Q: How does a nanobody get a grip on a largely helical surface where aromatic and aliphatic side chains lie among charged and polar ones? It has to cover the greasy parts without stranding polar groups away from water. That is the problem at this site on 2,4-dihydroxyhept-2-ene-1,7-dioic acid aldolase from Alphaproteobacteria.

The target sequence is: MTLTAHVPTGHASRYLQQLCKHWGHKFETDFDAQQGRIALPMGAVRMTAAPEALTVTIEPKGDADVEQFKQVVVAHLDRFAFREGPLTFDWQ

The starting nanobody is: EVQLVESGGRLVRTGGSLRLSCAASGFTSFLLSMGWFRQAPGKEREVVAAIVTLDDDTWHADFVKGRFTISRDNAKNTVYLQMNSLKPEDTAVYYCAASKKASGDIRGPFDYWGQGTQVTVSS

Co-folded model of the target and the binder:
Amino acid sequence: MTLTAHVPTGHASRYLQQLCKHWGHKFETDFDAQQGRIALPMGAVRMTAAPEALTVTIEPKGDADVEQFKQVVVAHLDRFAFREGPLTFDWQ
Amino acid sequence: EVQLVESGGRLVRTGGSLRLSCAASGFTSFLLSMGWFRQAPGKEREVVAAIVTLDDDTWHADFVKGRFTISRDNAKNTVYLQMNSLKPEDTAVYYCAASKKASGDIRGPFDYWGQGTQVTVSS
Repeated sequence: MTLTAHVPTGHASRYLQQLCKHWGHKFETDFDAQQGRIALPMGAVRMTAAPEALTVTIEPKGDADVEQFKQVVVAHLDRFAFREGPLTFDWQ
Repeated sequence: EVQLVESGGRLVRTGGSLRLSCAASGFTSFLLSMGWFRQAPGKEREVVAAIVTLDDDTWHADFVKGRFTISRDNAKNTVYLQMNSLKPEDTAVYYCAASKKASGDIRGPFDYWGQGTQVTVSS
């Protein structure tokens, strides 16, 4: 099961790299300026950065609380987005 | 139900150190963040420090920066506030707080609160 959010922003690559660097000291991560993946205890996070949007995909583990997983990702990205205010996550 | 119980508040002299503890019980596996607040008589409650339980990311208010440190012991569901270089202005009731909801602002809002522990710093 995967869920994907489209996140409009002009700073997608910056947020992707900030999040991957932040979590990379504790969790397995692999990223560059356009693509990122992070293995969290609750499941995988993948990101793709484009000039006008960040795409965020989560793959919860079978017993994970999906809504809580979304909230964790949203909250961490929103902290990096302090200059533009809360980001919009359109989860599908 | 989550319950938070603070301990460790007492009278200390200016320049002294004190460690506060907050034990969380109940359905604690769903807690996403915890924090410490304080309220002096006649003042509004203010955030002191906060921690994210997933990654131990922390935040500290400027007025305690370099003096207070929030930390956590996941095995005991316990959050600590190490207070060093205490000043009379630090005199307050200190409250532990916790949330099941993630926020873009690590400082709150919080859903659960303890009863508080009194810290008094004498001249």

A: Every structure and binding outcome here is predicted, and none is measured. Residues are numbered sequentially along each chain, without an antibody scheme. The starting nanobody has no reliable placement on the target. Each round makes a change to the working design, meaning the best variant so far, and is judged against it.

Q: What comes of D57W, in the binder's CDR2?

A: Predicted affinity increases greatly, and this becomes the working design. With Asp57 there is no trustworthy interface to describe, whereas Trp57 lies against the target's His22, His76, Arg79 and Phe80. A broad indole probably suits these rings and the flat end of the arginine much better than a small carboxylate does.

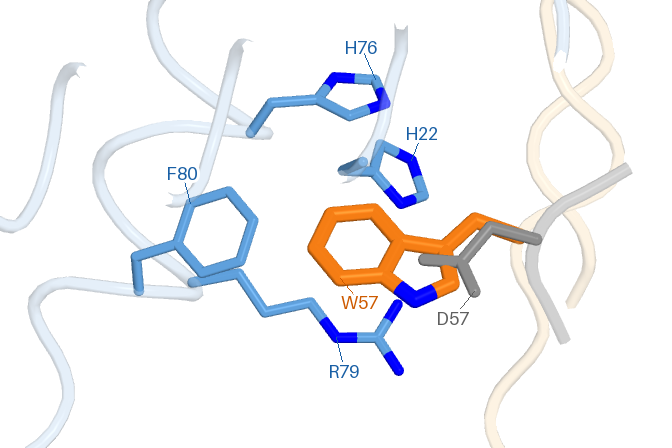
D57W is shown with target His22, His76, Arg79 and Phe80, with the old side chain gray, the new one orange and target residues blue. Each close-up shows one of several predicted models, with close polar atoms joined by dashes; some don't hold up in repeat predictions, and the text doesn't count them.

Q: And next door, D56N?

A: Computed binding goes down, so Asp56 stays. It forms a salt bridge with target Lys26, while the neutral asparagine finds no lasting partner, which suggests that the charge matters. A new hydrogen bond from the backbone of binder Ala102 to target Gln71 does not make up the difference.

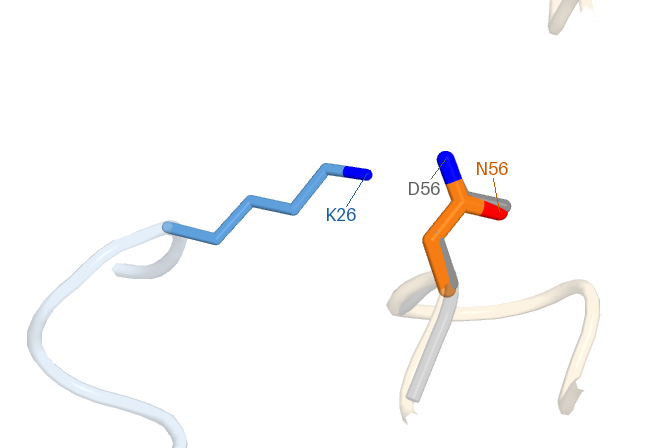
D56N is shown beside target Lys26.

Q: How does W57Q compare?

A: It is predicted to impair binding, and tryptophan is kept. Gln57 still meets target His22 and hydrogen bonds to Arg79, but gives up the packing against His76 and Phe80. Elsewhere, binder Asp55 loses its packing with target His76, and backbone hydrogen bonds rearrange. A slim polar side chain seems unable to replace the ring's surface.

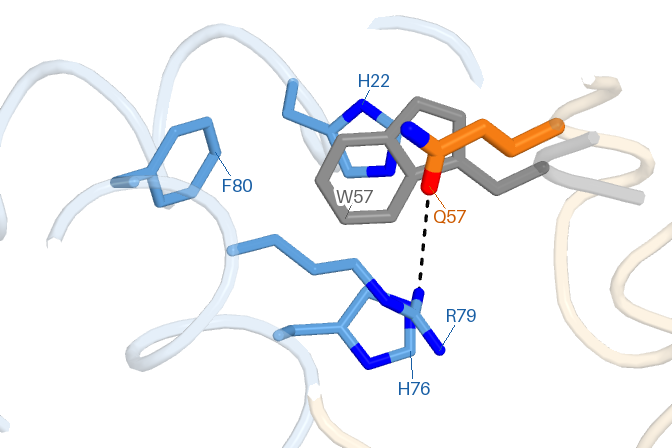
W57Q is shown among target His22, His76, Arg79 and Phe80.

Q: What about S103R, in CDR3?

A: Predicted affinity decreases, and the change is dropped. Ser103 only grazes target Gln71, and arginine makes no consistent contact at all. So little is lost that the contacts do not really explain the decline.

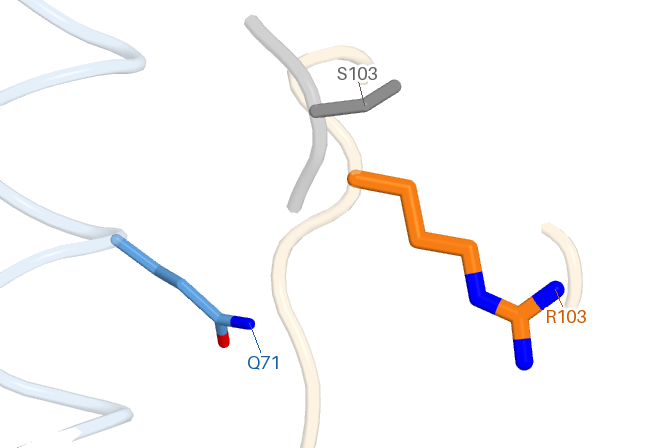
S103R is shown near target Gln71.

Q: Back in CDR2, what does T58Q do?

A: Computed binding is about level, so Thr58 remains. The backbone hydrogen bond from this position to target Arg79 disappears, while binder Ala102 gains one to target Gln71. The loss and the gain may offset each other.

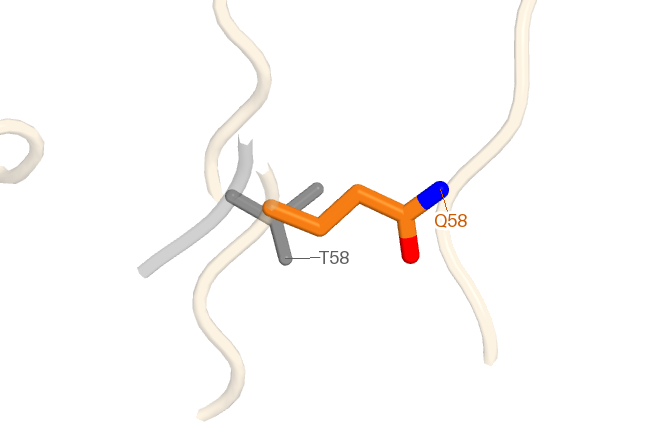
T58Q is shown with no target residue close enough to draw.

Q: How does the binder take S29D, in CDR1?

A: The change is predicted to impair binding and is left out. Ser29 has no regular partner on the target, but aspartate puts a negative charge near the target's Asp65. Repulsion is the likely cause, since charges can act on each other without touching.

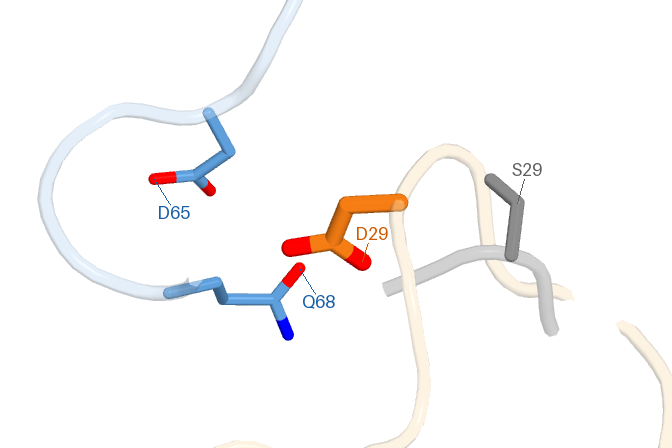
S29D is shown with target Asp65 and Gln68.

Q: And L31H, in the same loop?

A: Computed binding goes down, so Leu31 is retained. Leucine makes no persistent target contact, and histidine merely brushes target Gln68. Those contacts leave the result unexplained, though leucine might help to shape the loop.

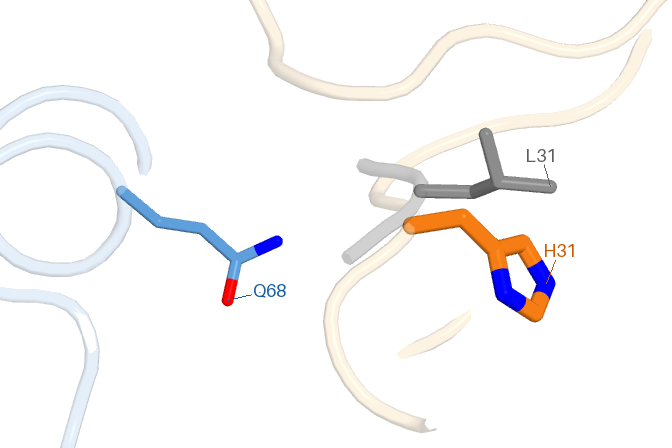
L31H is shown beside target Gln68.

Q: What happens in the round with W57Y?

A: Predicted affinity decreases sharply, and Trp57 stays. With tyrosine, the nanobody can no longer be placed with confidence. Taken with the aspartate and glutamine variants, this suggests that the target patch of His22, His76, Arg79 and Phe80 calls for the size and shape of an indole, beyond simple aromatic character.

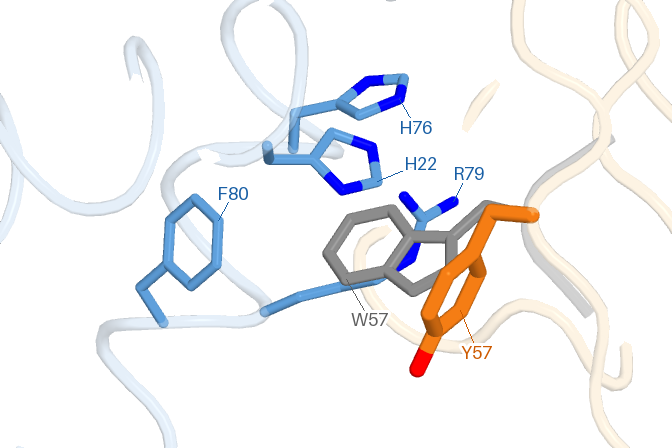
W57Y is shown with target His22, His76, Arg79 and Phe80.

Q: Where does L31K land?

A: Computed binding goes down steeply, and the change is rejected. Although Leu31 has no stable hold on the target, lysine there leaves the whole docking uncertain. Both polar replacements do worse, which would fit a structural role for leucine without establishing one.

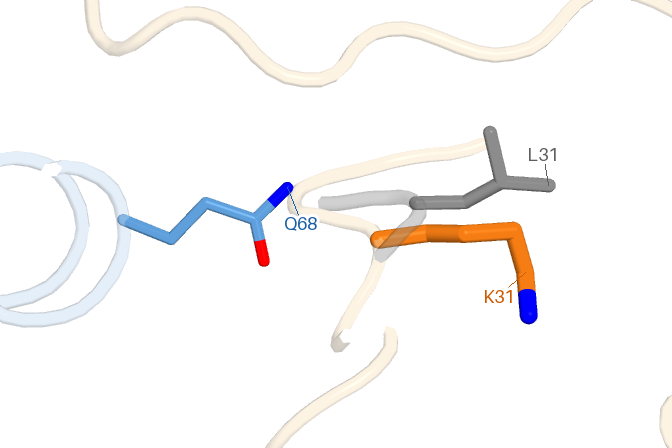
L31K is shown near target Gln68.

Q: What about D55N, in CDR2?

A: It is predicted to impair binding severely, so Asp55 is kept. Aspartate hydrogen bonds to the target's His22, Trp23 and His76 and nestles against the latter two, while the asparagine variant has no dependable binding mode. The shapes are nearly alike, so the charge, or having both oxygens available as acceptors, probably matters.

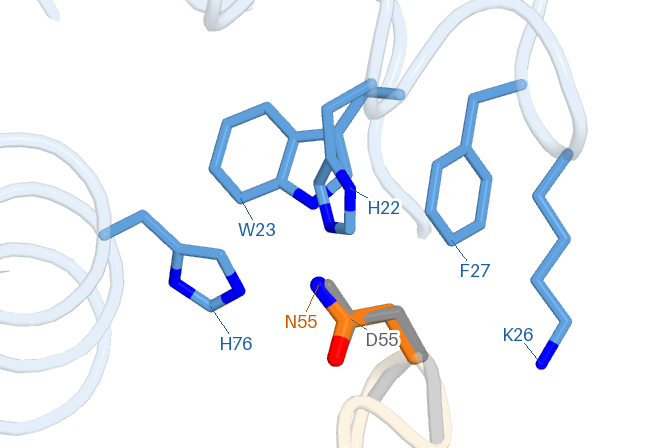
D55N is laid onto the earlier design's pose, with target His22, Trp23, Lys26, Phe27 and His76.

Q: Does K100L, in CDR3, make a difference?

A: Predicted affinity is essentially unchanged, and Lys100 stays. Either residue hydrogen bonds to target Gln68 through its backbone, which may be why the side chain matters little. Elsewhere, binder Ala102 and Ser103 gain backbone bonds to the target while Thr58 loses its own.

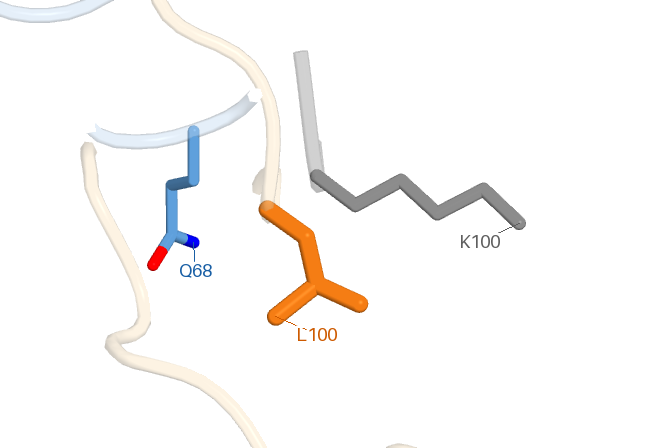
K100L is shown with target Gln68.

Q: And T58R?

A: Computed binding holds about steady, and the change is not carried forward. Arginine keeps the backbone hydrogen bond that threonine makes to target Arg79. Binder Ala102 again picks up its bond to target Gln71, with no evident benefit.

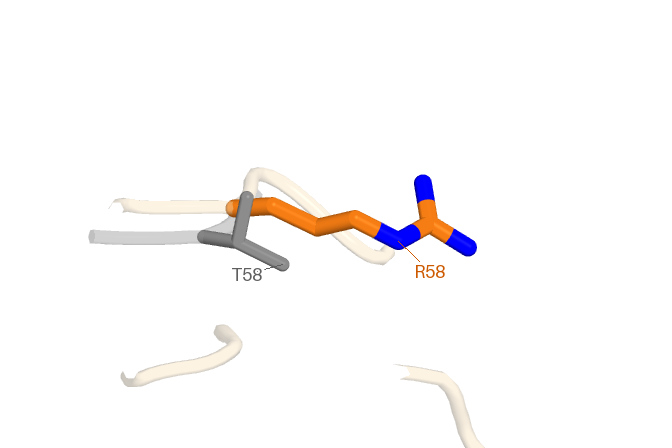
T58R is shown without target residues, as none lies near enough.

Q: What does D55R give?

A: A large decrease in predicted affinity, so aspartate remains. Its hydrogen bonds to target His22, Trp23 and His76 give way to a complex too uncertain to interpret. Arginine is long, positive and a hydrogen bond donor, plausibly a poor match for a spot that suits a compact acceptor.

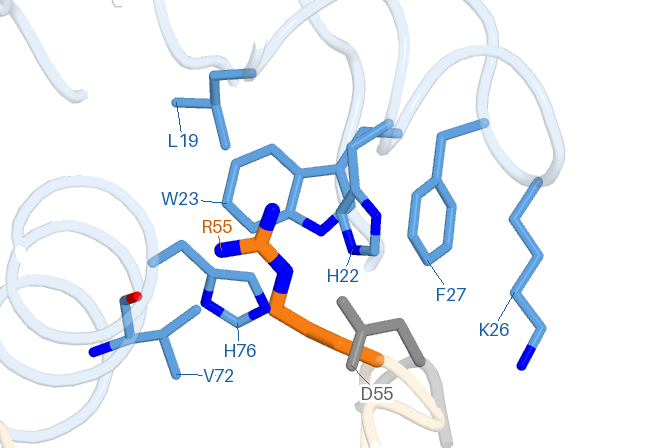
D55R is laid onto the earlier design's pose, with target Leu19, His22, Trp23, Lys26, Phe27, Val72 and His76.

Q: How does I106M, in CDR3, fare?

A: Computed binding goes up markedly, and Met106 joins Trp57 in the working design. Isoleucine hardly reaches target Arg79, whereas methionine rests against it, probably because its unbranched chain is longer and more flexible. Binder Leu54 also gains packing with target Leu40, so some of the benefit may arise across the interface.

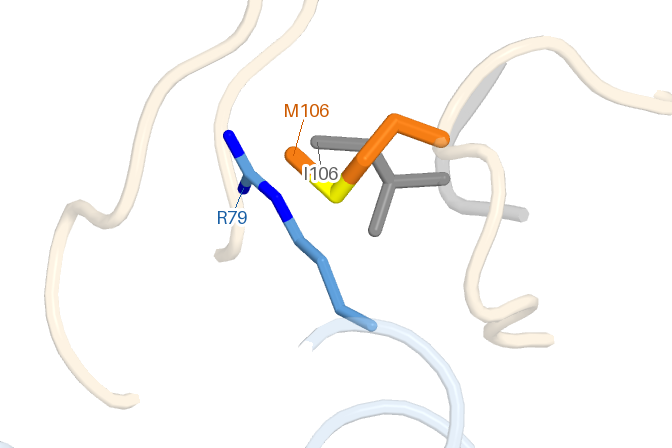
I106M is shown beside target Arg79.

Q: With that in place, what of G104A?

A: Predicted affinity stays about the same, and Gly104 is retained. Glycine skims target Ala75, Asp78 and Arg79, and alanine sits more firmly against the last two. However, binder Met106 loses its packing with that arginine, so one contact appears to be traded for another.

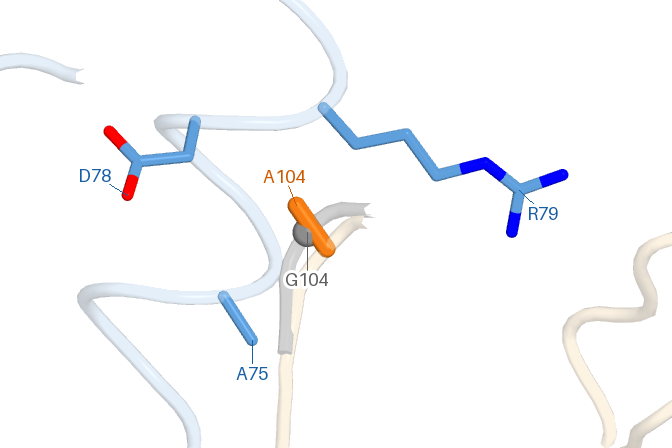
G104A is shown with target Ala75, Asp78 and Arg79.

Q: What is the result for T58Y?

A: It is predicted to impair binding heavily and is discarded. The backbone bond to target Arg79 survives, but packing is lost between binder Leu54 and target Leu40, and between binder Asp55 and target His76. Flexible glutamine and arginine are tolerated here in the earlier working design, so the rigid ring may be disturbing how CDR2 sits.

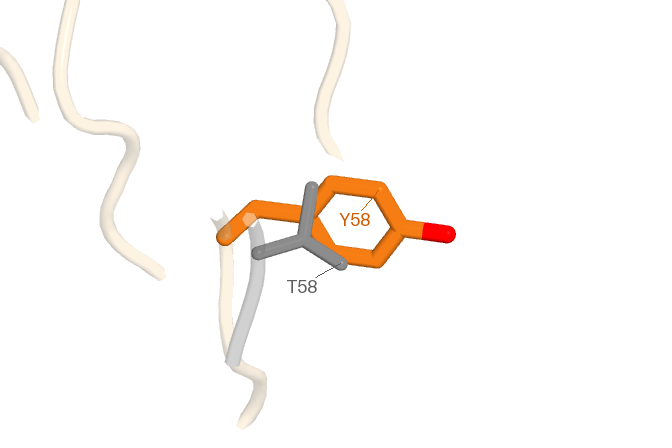
T58Y is shown with no target residue in drawing range.

Q: And D55I?

A: Computed binding goes far down, leaving Asp55 in place. Isoleucine's side chain cannot hydrogen bond to target His22, Trp23 or His76, and no convincing pose emerges. Amide, basic and hydrophobic replacements all fare alike, which points to a need for the carboxylate itself.

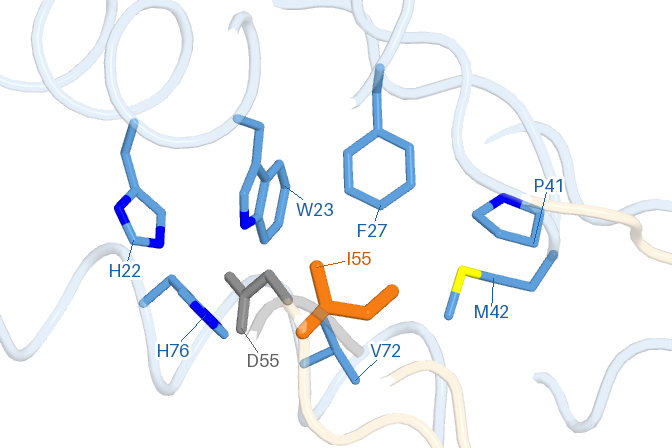
D55I is laid onto the earlier design's pose, with target His22, Trp23, Phe27, Pro41, Met42, Val72 and His76.

Q: What follows from A102L, in CDR3?

A: It is predicted to improve binding and enters the working design. Alanine has only glancing contact with target Gln71 and Ala75, while leucine leans on Ala75 and makes a backbone hydrogen bond to Gln71. That bond also appears in variants that bring no gain, so the added nonpolar contact is the likelier explanation.

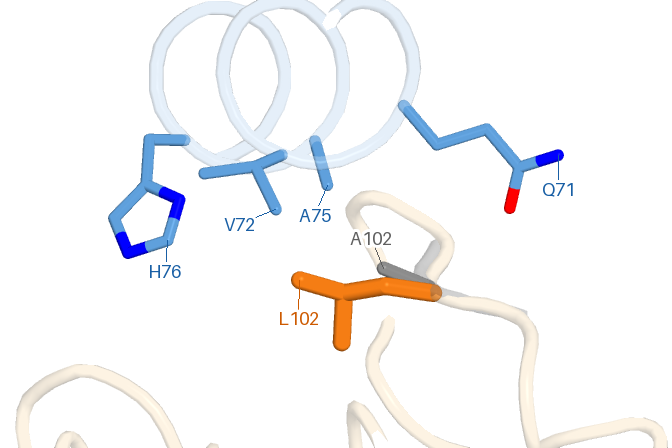
A102L is shown with target Gln71, Val72, Ala75 and His76.

Q: How about L54F, in CDR2?

A: Predicted affinity decreases greatly, so Leu54 stays. Leucine fits against target Trp23, Phe27, Leu40, Pro41 and Met42, with a backbone hydrogen bond to Lys26. Phenylalanine loses Leu40, Pro41 and that bond, reaching target Val72 and His76 instead. Binder Asp55 loses its packing with that histidine, and a regained salt bridge from binder Asp56 to target Lys26 does not compensate. The larger ring may be crowding its neighbour.

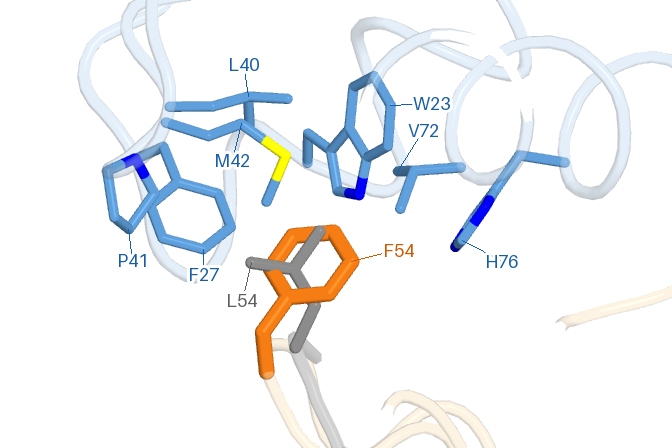
L54F is shown with target Trp23, Phe27, Leu40, Pro41, Met42, Val72 and His76.

Q: Which design ranks highest overall?

A: The one carrying D57W/A102L/I106M. Its computed binding is far better than that of the start, and its interface is modelled with confidence.

Its sequence is: EVQLVESGGRLVRTGGSLRLSCAASGFTSFLLSMGWFRQAPGKEREVVAAIVTLDDWTWHADFVKGRFTISRDNAKNTVYLQMNSLKPEDTAVYYCAASKKLSGDMRGPFDYWGQGTQVTVSS

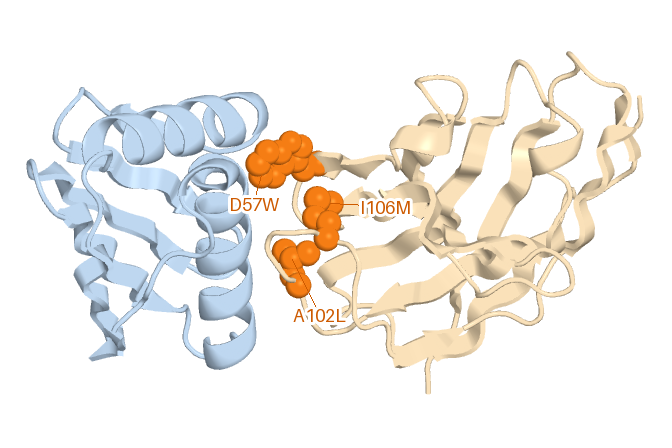
The whole final complex is shown with the target pale blue, the binder pale orange and the side chains of D57W/A102L/I106M as orange spheres.

Q: So what does this target want from a binder?

A: The predictions favor an interface built around CDR2. That means tryptophan at binder position 57 to cover target His22, His76, Arg79 and Phe80, aspartate at 55 to hydrogen bond with His22, Trp23 and His76, and leucine at 54 for the hydrophobic patch around target Phe27 and Met42. Aspartate is also preferred to asparagine at 56, though its salt bridge is not a constant feature.

In CDR3, they favor nonpolar side chains with some reach: methionine at 106 against target Arg79, and leucine at 102 against target Ala75. Binder Leu32 covers target Gln68 and Val72, while binder Phe30, Thr58 and Lys100 contribute through backbone hydrogen bonds.

The predictions argue against smaller side chains at binder position 57, losing the carboxylate at 55, phenylalanine at 54 and tyrosine at 58. They also disfavor a negative charge at 29 near target Asp65 and, for less clear reasons, histidine or lysine at 31 and arginine at 103.